# Reshaping a minibinder for a Moritella Cro/CI regulator

The target is a Cro/CI family transcriptional regulator from Moritella, possibly a single domain of it. The site spans helices and loops, mixing positively charged side chains with hydrophobic ones.

Target sequence: MSATEVKKTNSAGRNAIVSKRINLSRAEREALVIEVTVNMLKGTMTKGEALKYLRLNLFSVNQADYAKMVGISRKVLSEIENGKGNYTEAILQKAFRPLGMVVTVMPRDLAILDKARANS

The 81-residue starting minibinder: DDGDWTLLSVEAIDLDGFVALLAAFEKDGEIHYYAFEPLAGAADYILENIKNFRPAFEELTEEEFEELLEEARREREELLQ

Here is the predicted structure of the unmutated complex.
Amino acid sequence: MSATEVKKTNSAGRNAIVSKRINLSRAEREALVIEVTVNMLKGTMTKGEALKYLRLNLFSVNQADYAKMVGISRKVLSEIENGKGNYTEAILQKAFRPLGMVVTVMPRDLAILDKARANS
Amino acid sequence: DDGDWTLLSVEAIDLDGFVALLAAFEKDGEIHYYAFEPLAGAADYILENIKNFRPAFEELTEEEFEELLEEARREREELLQ
């Protein structure tokens, strides 16, 4: 337990539980999701690579368990992560829902995306 | 460890922006307490499918779990004043 963590709350119980049970802080978890999202928008990370990265770093579960969690076969999950095979949009949405993500069509021009987000 | 987990309770708490999903399960006559801090936008989905997500949850001692529940109760009481 760090001195910084002690400053965050008055609850000794909450501080102890959070410190013991979470490998990454809330800010660190958010930063990983932002990093993955940026890399996907840049085209330097595929959605399969993103799925694998977040499964391992934010859920810490193997493919078999994650596949059960989202209701797809382990083989399909493996294919998605490795960029192989064909799968419906519905299957992709199942795989990404626990990550708080949606599979959708986006402008290739990020300036257009930025303008869209500014007007939403 | 795919076996016979029975969901006993599930609750979502929000302690001044700290969001956690708390679940108690029974297996082989013993109660196991779990908590998970969901990613933004995922809480409702995971809550609706809590049994499937148990492997991703962090197991807590009963004391740790009860302290979270008591903290949530106390904060709610303060808001109702």

Every structure and outcome here comes from a prediction model, with nothing measured at the bench. All replacements are in the binder, and each variant is built from the running best and compared with it.

## The third strand and its neighbors

Problem: Should L39P be avoided?

Solution: No, it greatly boosts predicted binding and becomes the running best. In the binder's third strand, Leu39 touches target Arg29, Val33, Leu58 and Leu99, whereas Pro39 meets Leu58, Phe59 and Leu99. The binder shifts, bringing its Ile46 against target Phe59, while its Glu37 loses a backbone hydrogen bond to target Arg29. The compact proline ring may seat the binder better on this hydrophobic patch.

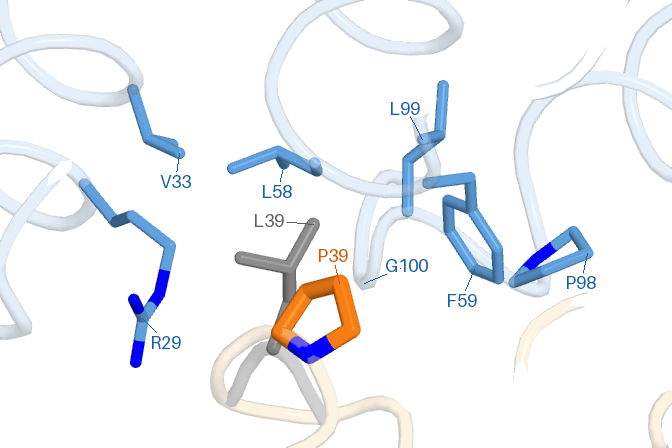
L39P, with the old side chain gray, the new one orange, and target residues including Leu58, Phe59 and Leu99 blue. These views use one predicted model apiece and draw its polar contacts as dashes; the text goes by what most predictions agree on, which may be fewer bonds.

Problem: Pick the word for the E37L+F53D+R74E variant's binding: stronger or weaker?

Solution: Much weaker, the model predicts, with no reliable placement. Binder Glu37 had salt bridges to target Arg26 and Arg29, and binder Phe53 lay against target Phe59, Met69 and Pro98. Binder Arg74 had no stable contact. Removing charge pairs and putting an acid against a greasy surface could both hurt.

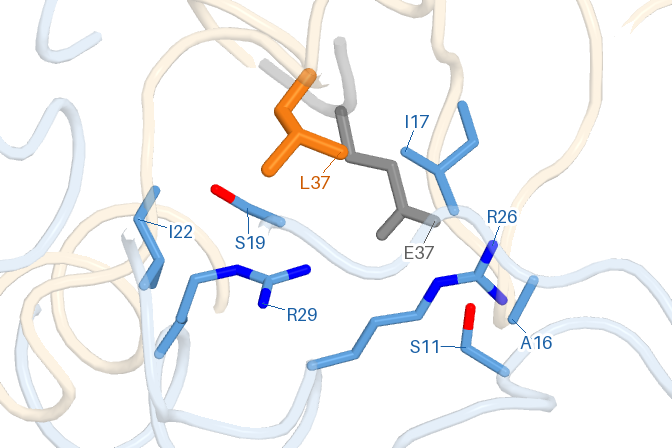
E37L laid onto the earlier design's pose, near target Ile17, Arg26 and Arg29.

Problem: Does P38V+A42G+N52A improve binding to the target?

Solution: Yes, in the prediction, and all three carry forward. In the first helix, Gly42 and Ala52 only graze target Pro98 and Met69, respectively, where their predecessors packed. Strand residue Val38 brushes target Phe59. Elsewhere, binder Leu15 gains target Arg26 and binder Phe18 gains Arg29 and Glu30, though binder Pro39 loses some packing. Smaller helix residues may let the binder resettle, but no single replacement can take the credit.

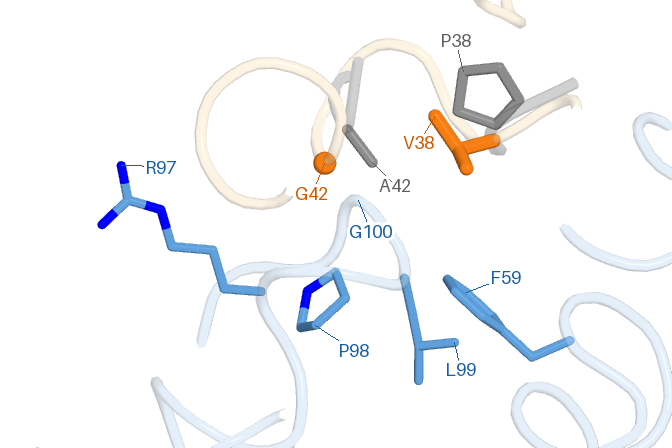
A42G and P38V with target Phe59, Arg97 and Pro98.

Problem: Does F18N+E37W+E63P raise, lower, or preserve binding?

Solution: It sharply lowers predicted binding, leaving no convincing complex. Binder Phe18 had rested on target Arg26, Arg29 and Glu30, and binder Glu37 paired with both arginines. Asparagine lacks the broad ring, and tryptophan lacks the charge. Position 63 had no steady contact, though proline could disturb the binder's second helix.

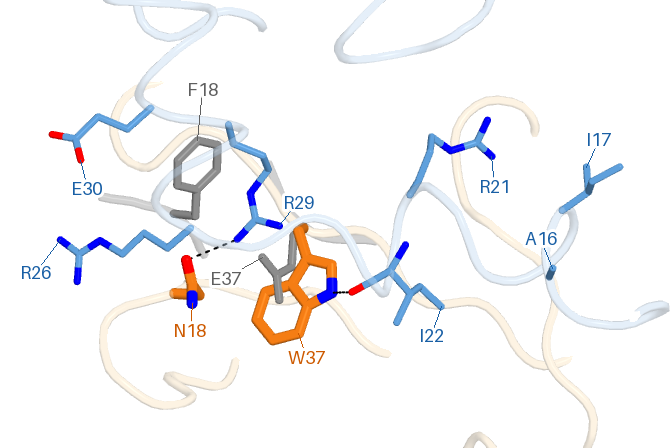
E37W and F18N with target Ile17, Arg26, Arg29 and Glu30.

Problem: I'm tempted to drop F36Y+E64R+E71M. Would that mean missing a better binder?

Solution: No, drop it; modelled binding declines steeply. Binder Phe36 touches target Ile22 and Phe59. In a shifted pose, Tyr36 keeps Phe59 and hydrogen-bonds to the target's Leu58 backbone, but loses Ile22. The second-helix replacements make little contact, yet remove negative charge opposite a basic site. Either change might be responsible.

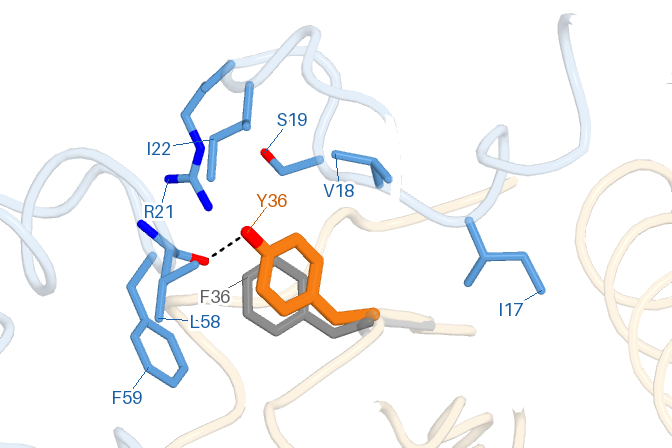
F36Y with target Ile22, Leu58 and Phe59.

## The first helix, the following loop and the second helix

Problem: Should Y45D+I46F+E58M be avoided?

Solution: Yes, predicted binding plunges, and the model finds no dependable pose. Binder Tyr45 had covered target Arg97 and Pro98, while binder Ile46 met Phe59 and Pro98. Loop residue Glu58 had a hydrogen bond to target Ser19 and a salt bridge to Arg21. Lost packing, crowding and lost charge are all plausible causes.

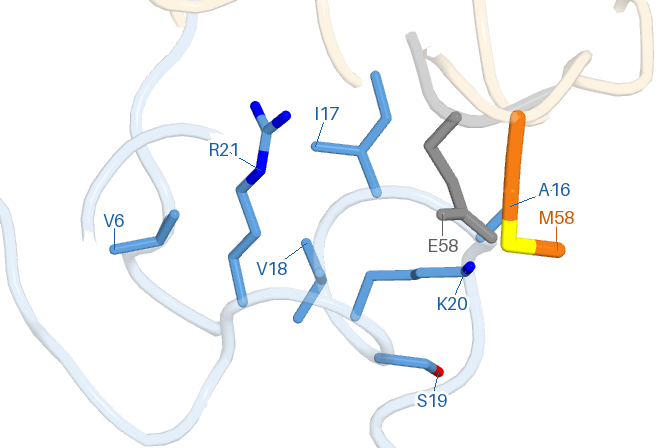
E58M with target Ser19, Lys20 and Arg21.

Problem: Is binding stronger or weaker with E58Q alone?

Solution: Weaker, as computed. Glutamine has glutamate's shape without its charge, and it trades the links to target Ser19 and Arg21 for packing on Ile22. The pose shifts, and binder Phe36 loses that same isoleucine. The acid may help position this design along the target's basic loop.

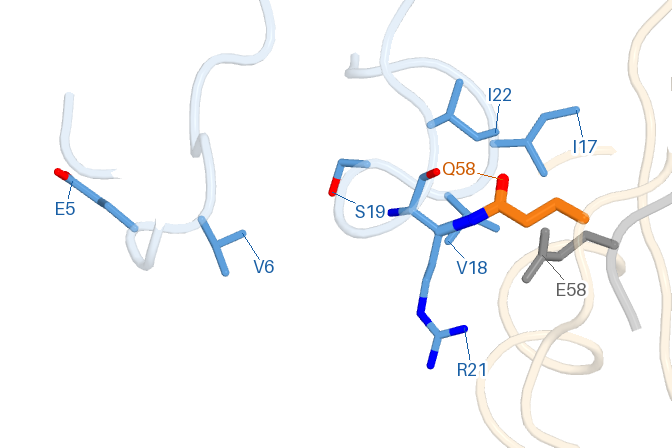
E58Q with target Ser19, Arg21 and Ile22.

Problem: Does E66R improve binding to the target?

Solution: No, it is predicted to be roughly neutral and is not kept. Neither side chain at this second-helix position holds a target contact. Binder Leu68 gains target Ala16, while binder Glu58 loses its salt bridge to target Arg21, suggesting that this bridge is not indispensable.

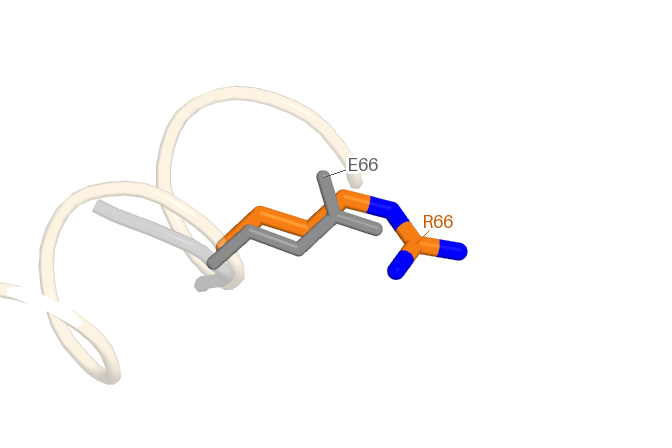
E66R, with no target residue close enough to draw.

Problem: Does A35H+E58Q+E75Q raise, lower, or preserve binding?

Solution: It lowers modelled binding. The pose shifts, strand position 35 loses its faint touch on target Ile17, and binder Gln58 only skims target Arg21. In the second helix, Gln75 offers target Arg26 a hydrogen bond where Glu75 made a salt bridge. Neutralizing two acids probably suits these arginines poorly.

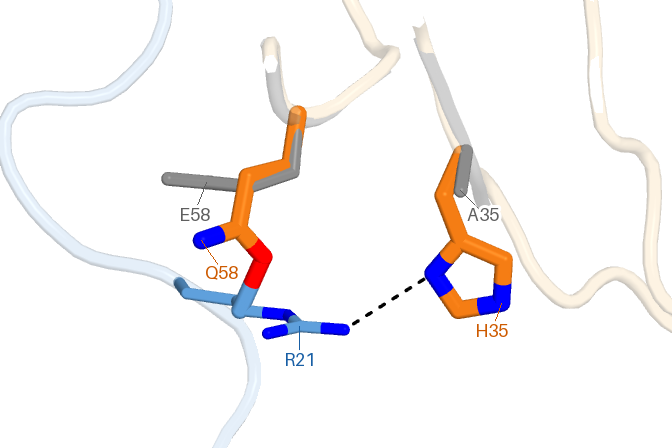
E58Q and A35H near target Arg21, with the old binder laid onto the new pose.

Problem: Would dropping I46V+A56V+E58Q mean missing a better binder?

Solution: No, expected binding declines. In the first helix, the shorter Val46 loses target Phe59 and hardly reaches Pro98. Val56 adds packing on target Phe59 and Val61 but lacks Ala56's backbone hydrogen bond to target Arg21, and binder Gln58 disengages. Since E58Q alone also fares worse, the valines' effects are unclear.

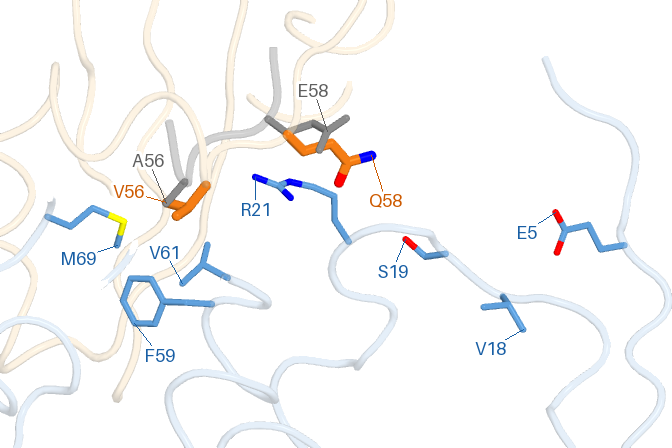
A56V and E58Q with target Arg21, Phe59, Val61 and Met69.

## The first two strands and their surroundings

Problem: Should F18L+E58G+L68V be avoided?

Solution: Yes, predicted binding drops a long way. In the second strand, Leu18 keeps target Arg26 but loses Arg29 and Glu30, perhaps because it cannot span what the ring did. Binder Gly58 lets go of the target loop, while binder Val68 picks up target Val18. As the pose shifts, binder Phe36 and Ala56 also lose their links to that loop.

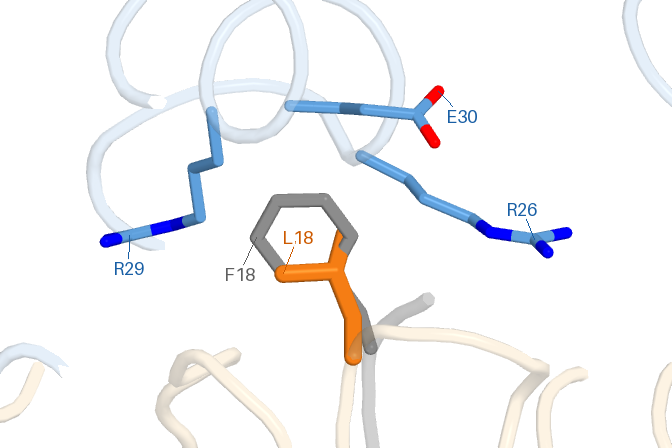
F18L with target Arg26, Arg29 and Glu30.

Problem: Pick the word for the F18Q+A35V+E58Q variant's binding: stronger or weaker?

Solution: Far weaker in the model, which cannot place it with confidence. Polar glutamine replaces the ring lying on target Arg26, Arg29 and Glu30, valine enlarges a residue that brushed target Ile17, and the binder's loop acid disappears. The fall exceeds that of E58Q alone, implicating one or both strand replacements.

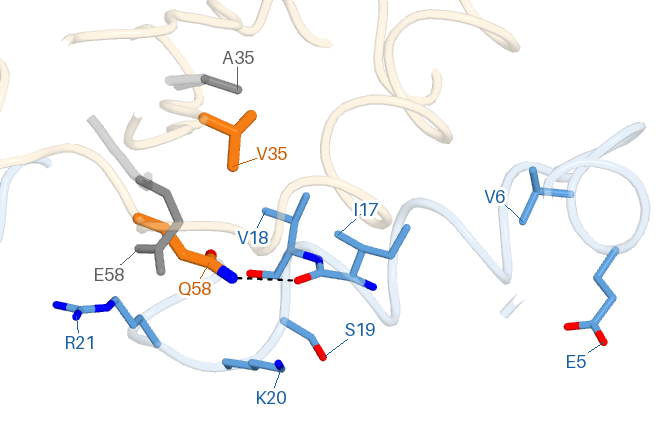
E58Q and A35V with target Ile17, Ser19 and Arg21.

Problem: Does W5Y+D14P+G17T improve binding to the target?

Solution: Yes, predicted binding improves, and this becomes the running best. Loop residue Thr17 reaches target Glu30, where glycine had no side chain to offer, while positions 5 and 14 stay out of contact. Binder Phe18 adds target Leu58, and binder Glu58 swaps its salt bridge for a hydrogen bond to the target's Lys20 backbone. The added packing may outweigh binder Asp16 approaching the like-charged target Glu30, though no replacement is tested separately.

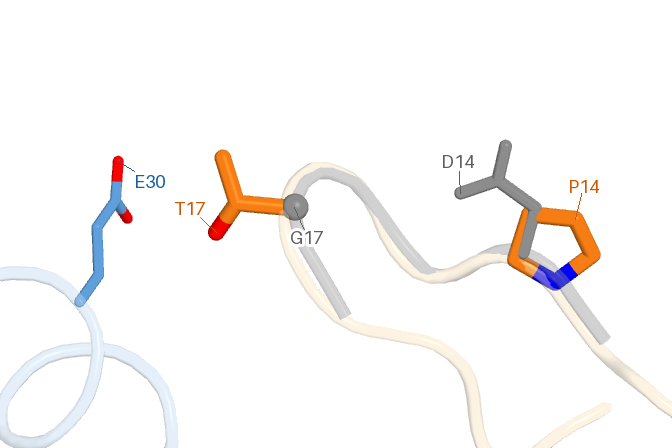
G17T and D14P with target Glu30.

Problem: Does L15R+F53N+E71W raise, lower, or preserve binding?

Solution: It lowers computed binding substantially. First-strand Leu15 had leaned on target Arg26; Arg15 touches target Ile17 but puts positive charge beside Arg26. In the shifted pose, binder Glu37 loses its bridge to that target arginine. Asn53 merely grazes target Met69, abandoning Phe59 and Pro98, and Trp71 only brushes target Gly13 and Asn15. Repulsion and lost hydrophobic cover are both likely contributors.

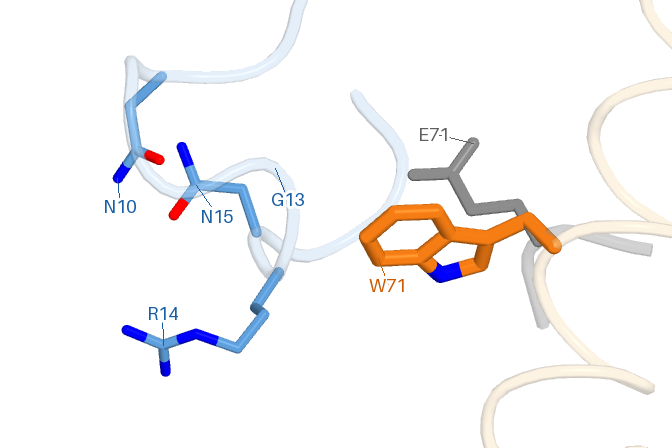
E71W with target Gly13, Arg14 and Asn15.

Problem: I'm tempted to drop L15M+F18L+A56G. Would I miss a better binder?

Solution: No, predicted binding falls heavily. Binder Met15 retains target Arg26, but binder Leu18 loses target Arg29, Glu30 and Leu58. Gly56 keeps its backbone hydrogen bond while giving up target Met69. The pose moves, and binder Glu37 loses its bridge to target Arg29. The missing ring is again a suspect, as is a more flexible helix.

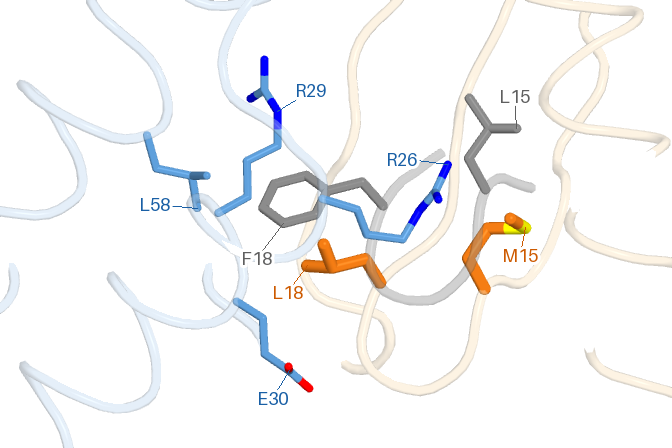
F18L and L15M with target Arg26, Arg29, Glu30 and Leu58.

Problem: Should G3E+A35S+E58Q be avoided?

Solution: Not necessarily; predicted binding is about equal, and the running best stays. Binder Glu3 and Ser35 make no lasting contact, and Gln58 exchanges hydrogen bonds with target Ser19 and Lys20 for a light touch on Arg21. The shifted pose may compensate: binder Thr17 hydrogen-bonds to target Glu30, and binder Pro39 and Pro55 gain target Leu58 and Met69, respectively.

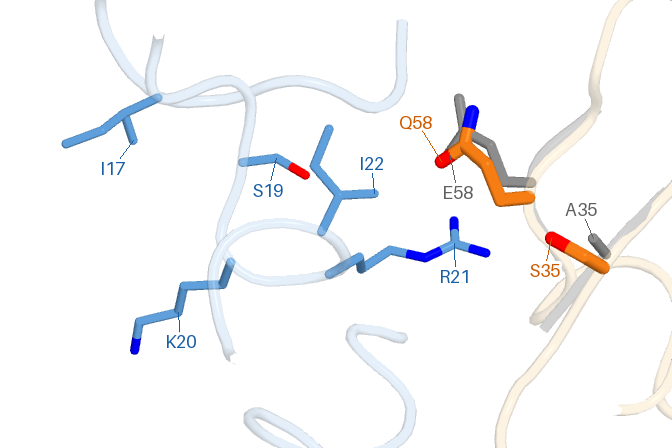
E58Q and A35S with target Ile17, Ser19, Lys20 and Arg21.

## The whole interface

The overall best combines L39P, P38V+A42G+N52A and W5Y+D14P+G17T. It is predicted to bind far better than the start, with a confidently modelled interface.

Final sequence: DDGDYTLLSVEAIPLDTFVALLAAFEKDGEIHYYAFEVPAGGADYILENIKAFRPAFEELTEEEFEELLEEARREREELLQ

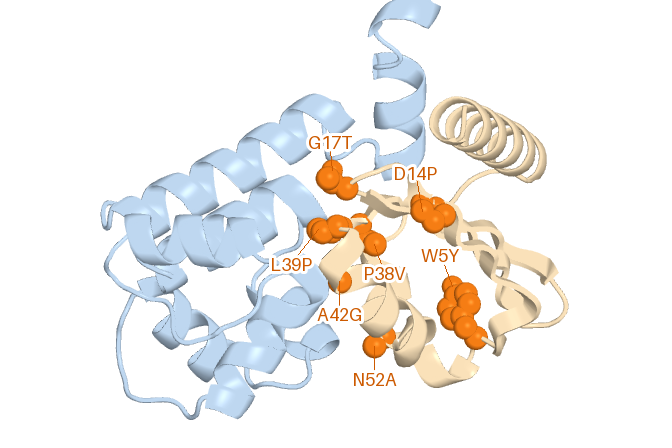
The final complex, with the target pale blue, the binder pale orange, and side chains that differ from the start as orange spheres.

Over the target's hydrophobic patch of Phe59, Met69, Pro98 and Leu99, the predictions favor nonpolar and aromatic side chains: binder Phe36, Pro39, Tyr45, Ile46 and Phe53. Only Pro39 has its benefit shown in isolation.

Around target Arg26, Arg29 and Glu30, they favor packing from binder Leu15, Thr17 and the aromatic Phe18, with the acids Glu37 and Glu75 supplying salt bridges. Along the target's Ser19 to Arg21 loop, they favor the binder's small Ala56 and acidic Glu58, although the acid's value seems to depend on its surroundings.

The predictions argue against shrinking binder Phe18, making position 53 polar, removing the acid at 37, or placing positive charge beside target Arg26. Each warning comes from variants with several replacements, so the firmest is the most repeated: every variant that gives up Phe18 is predicted to bind far worse.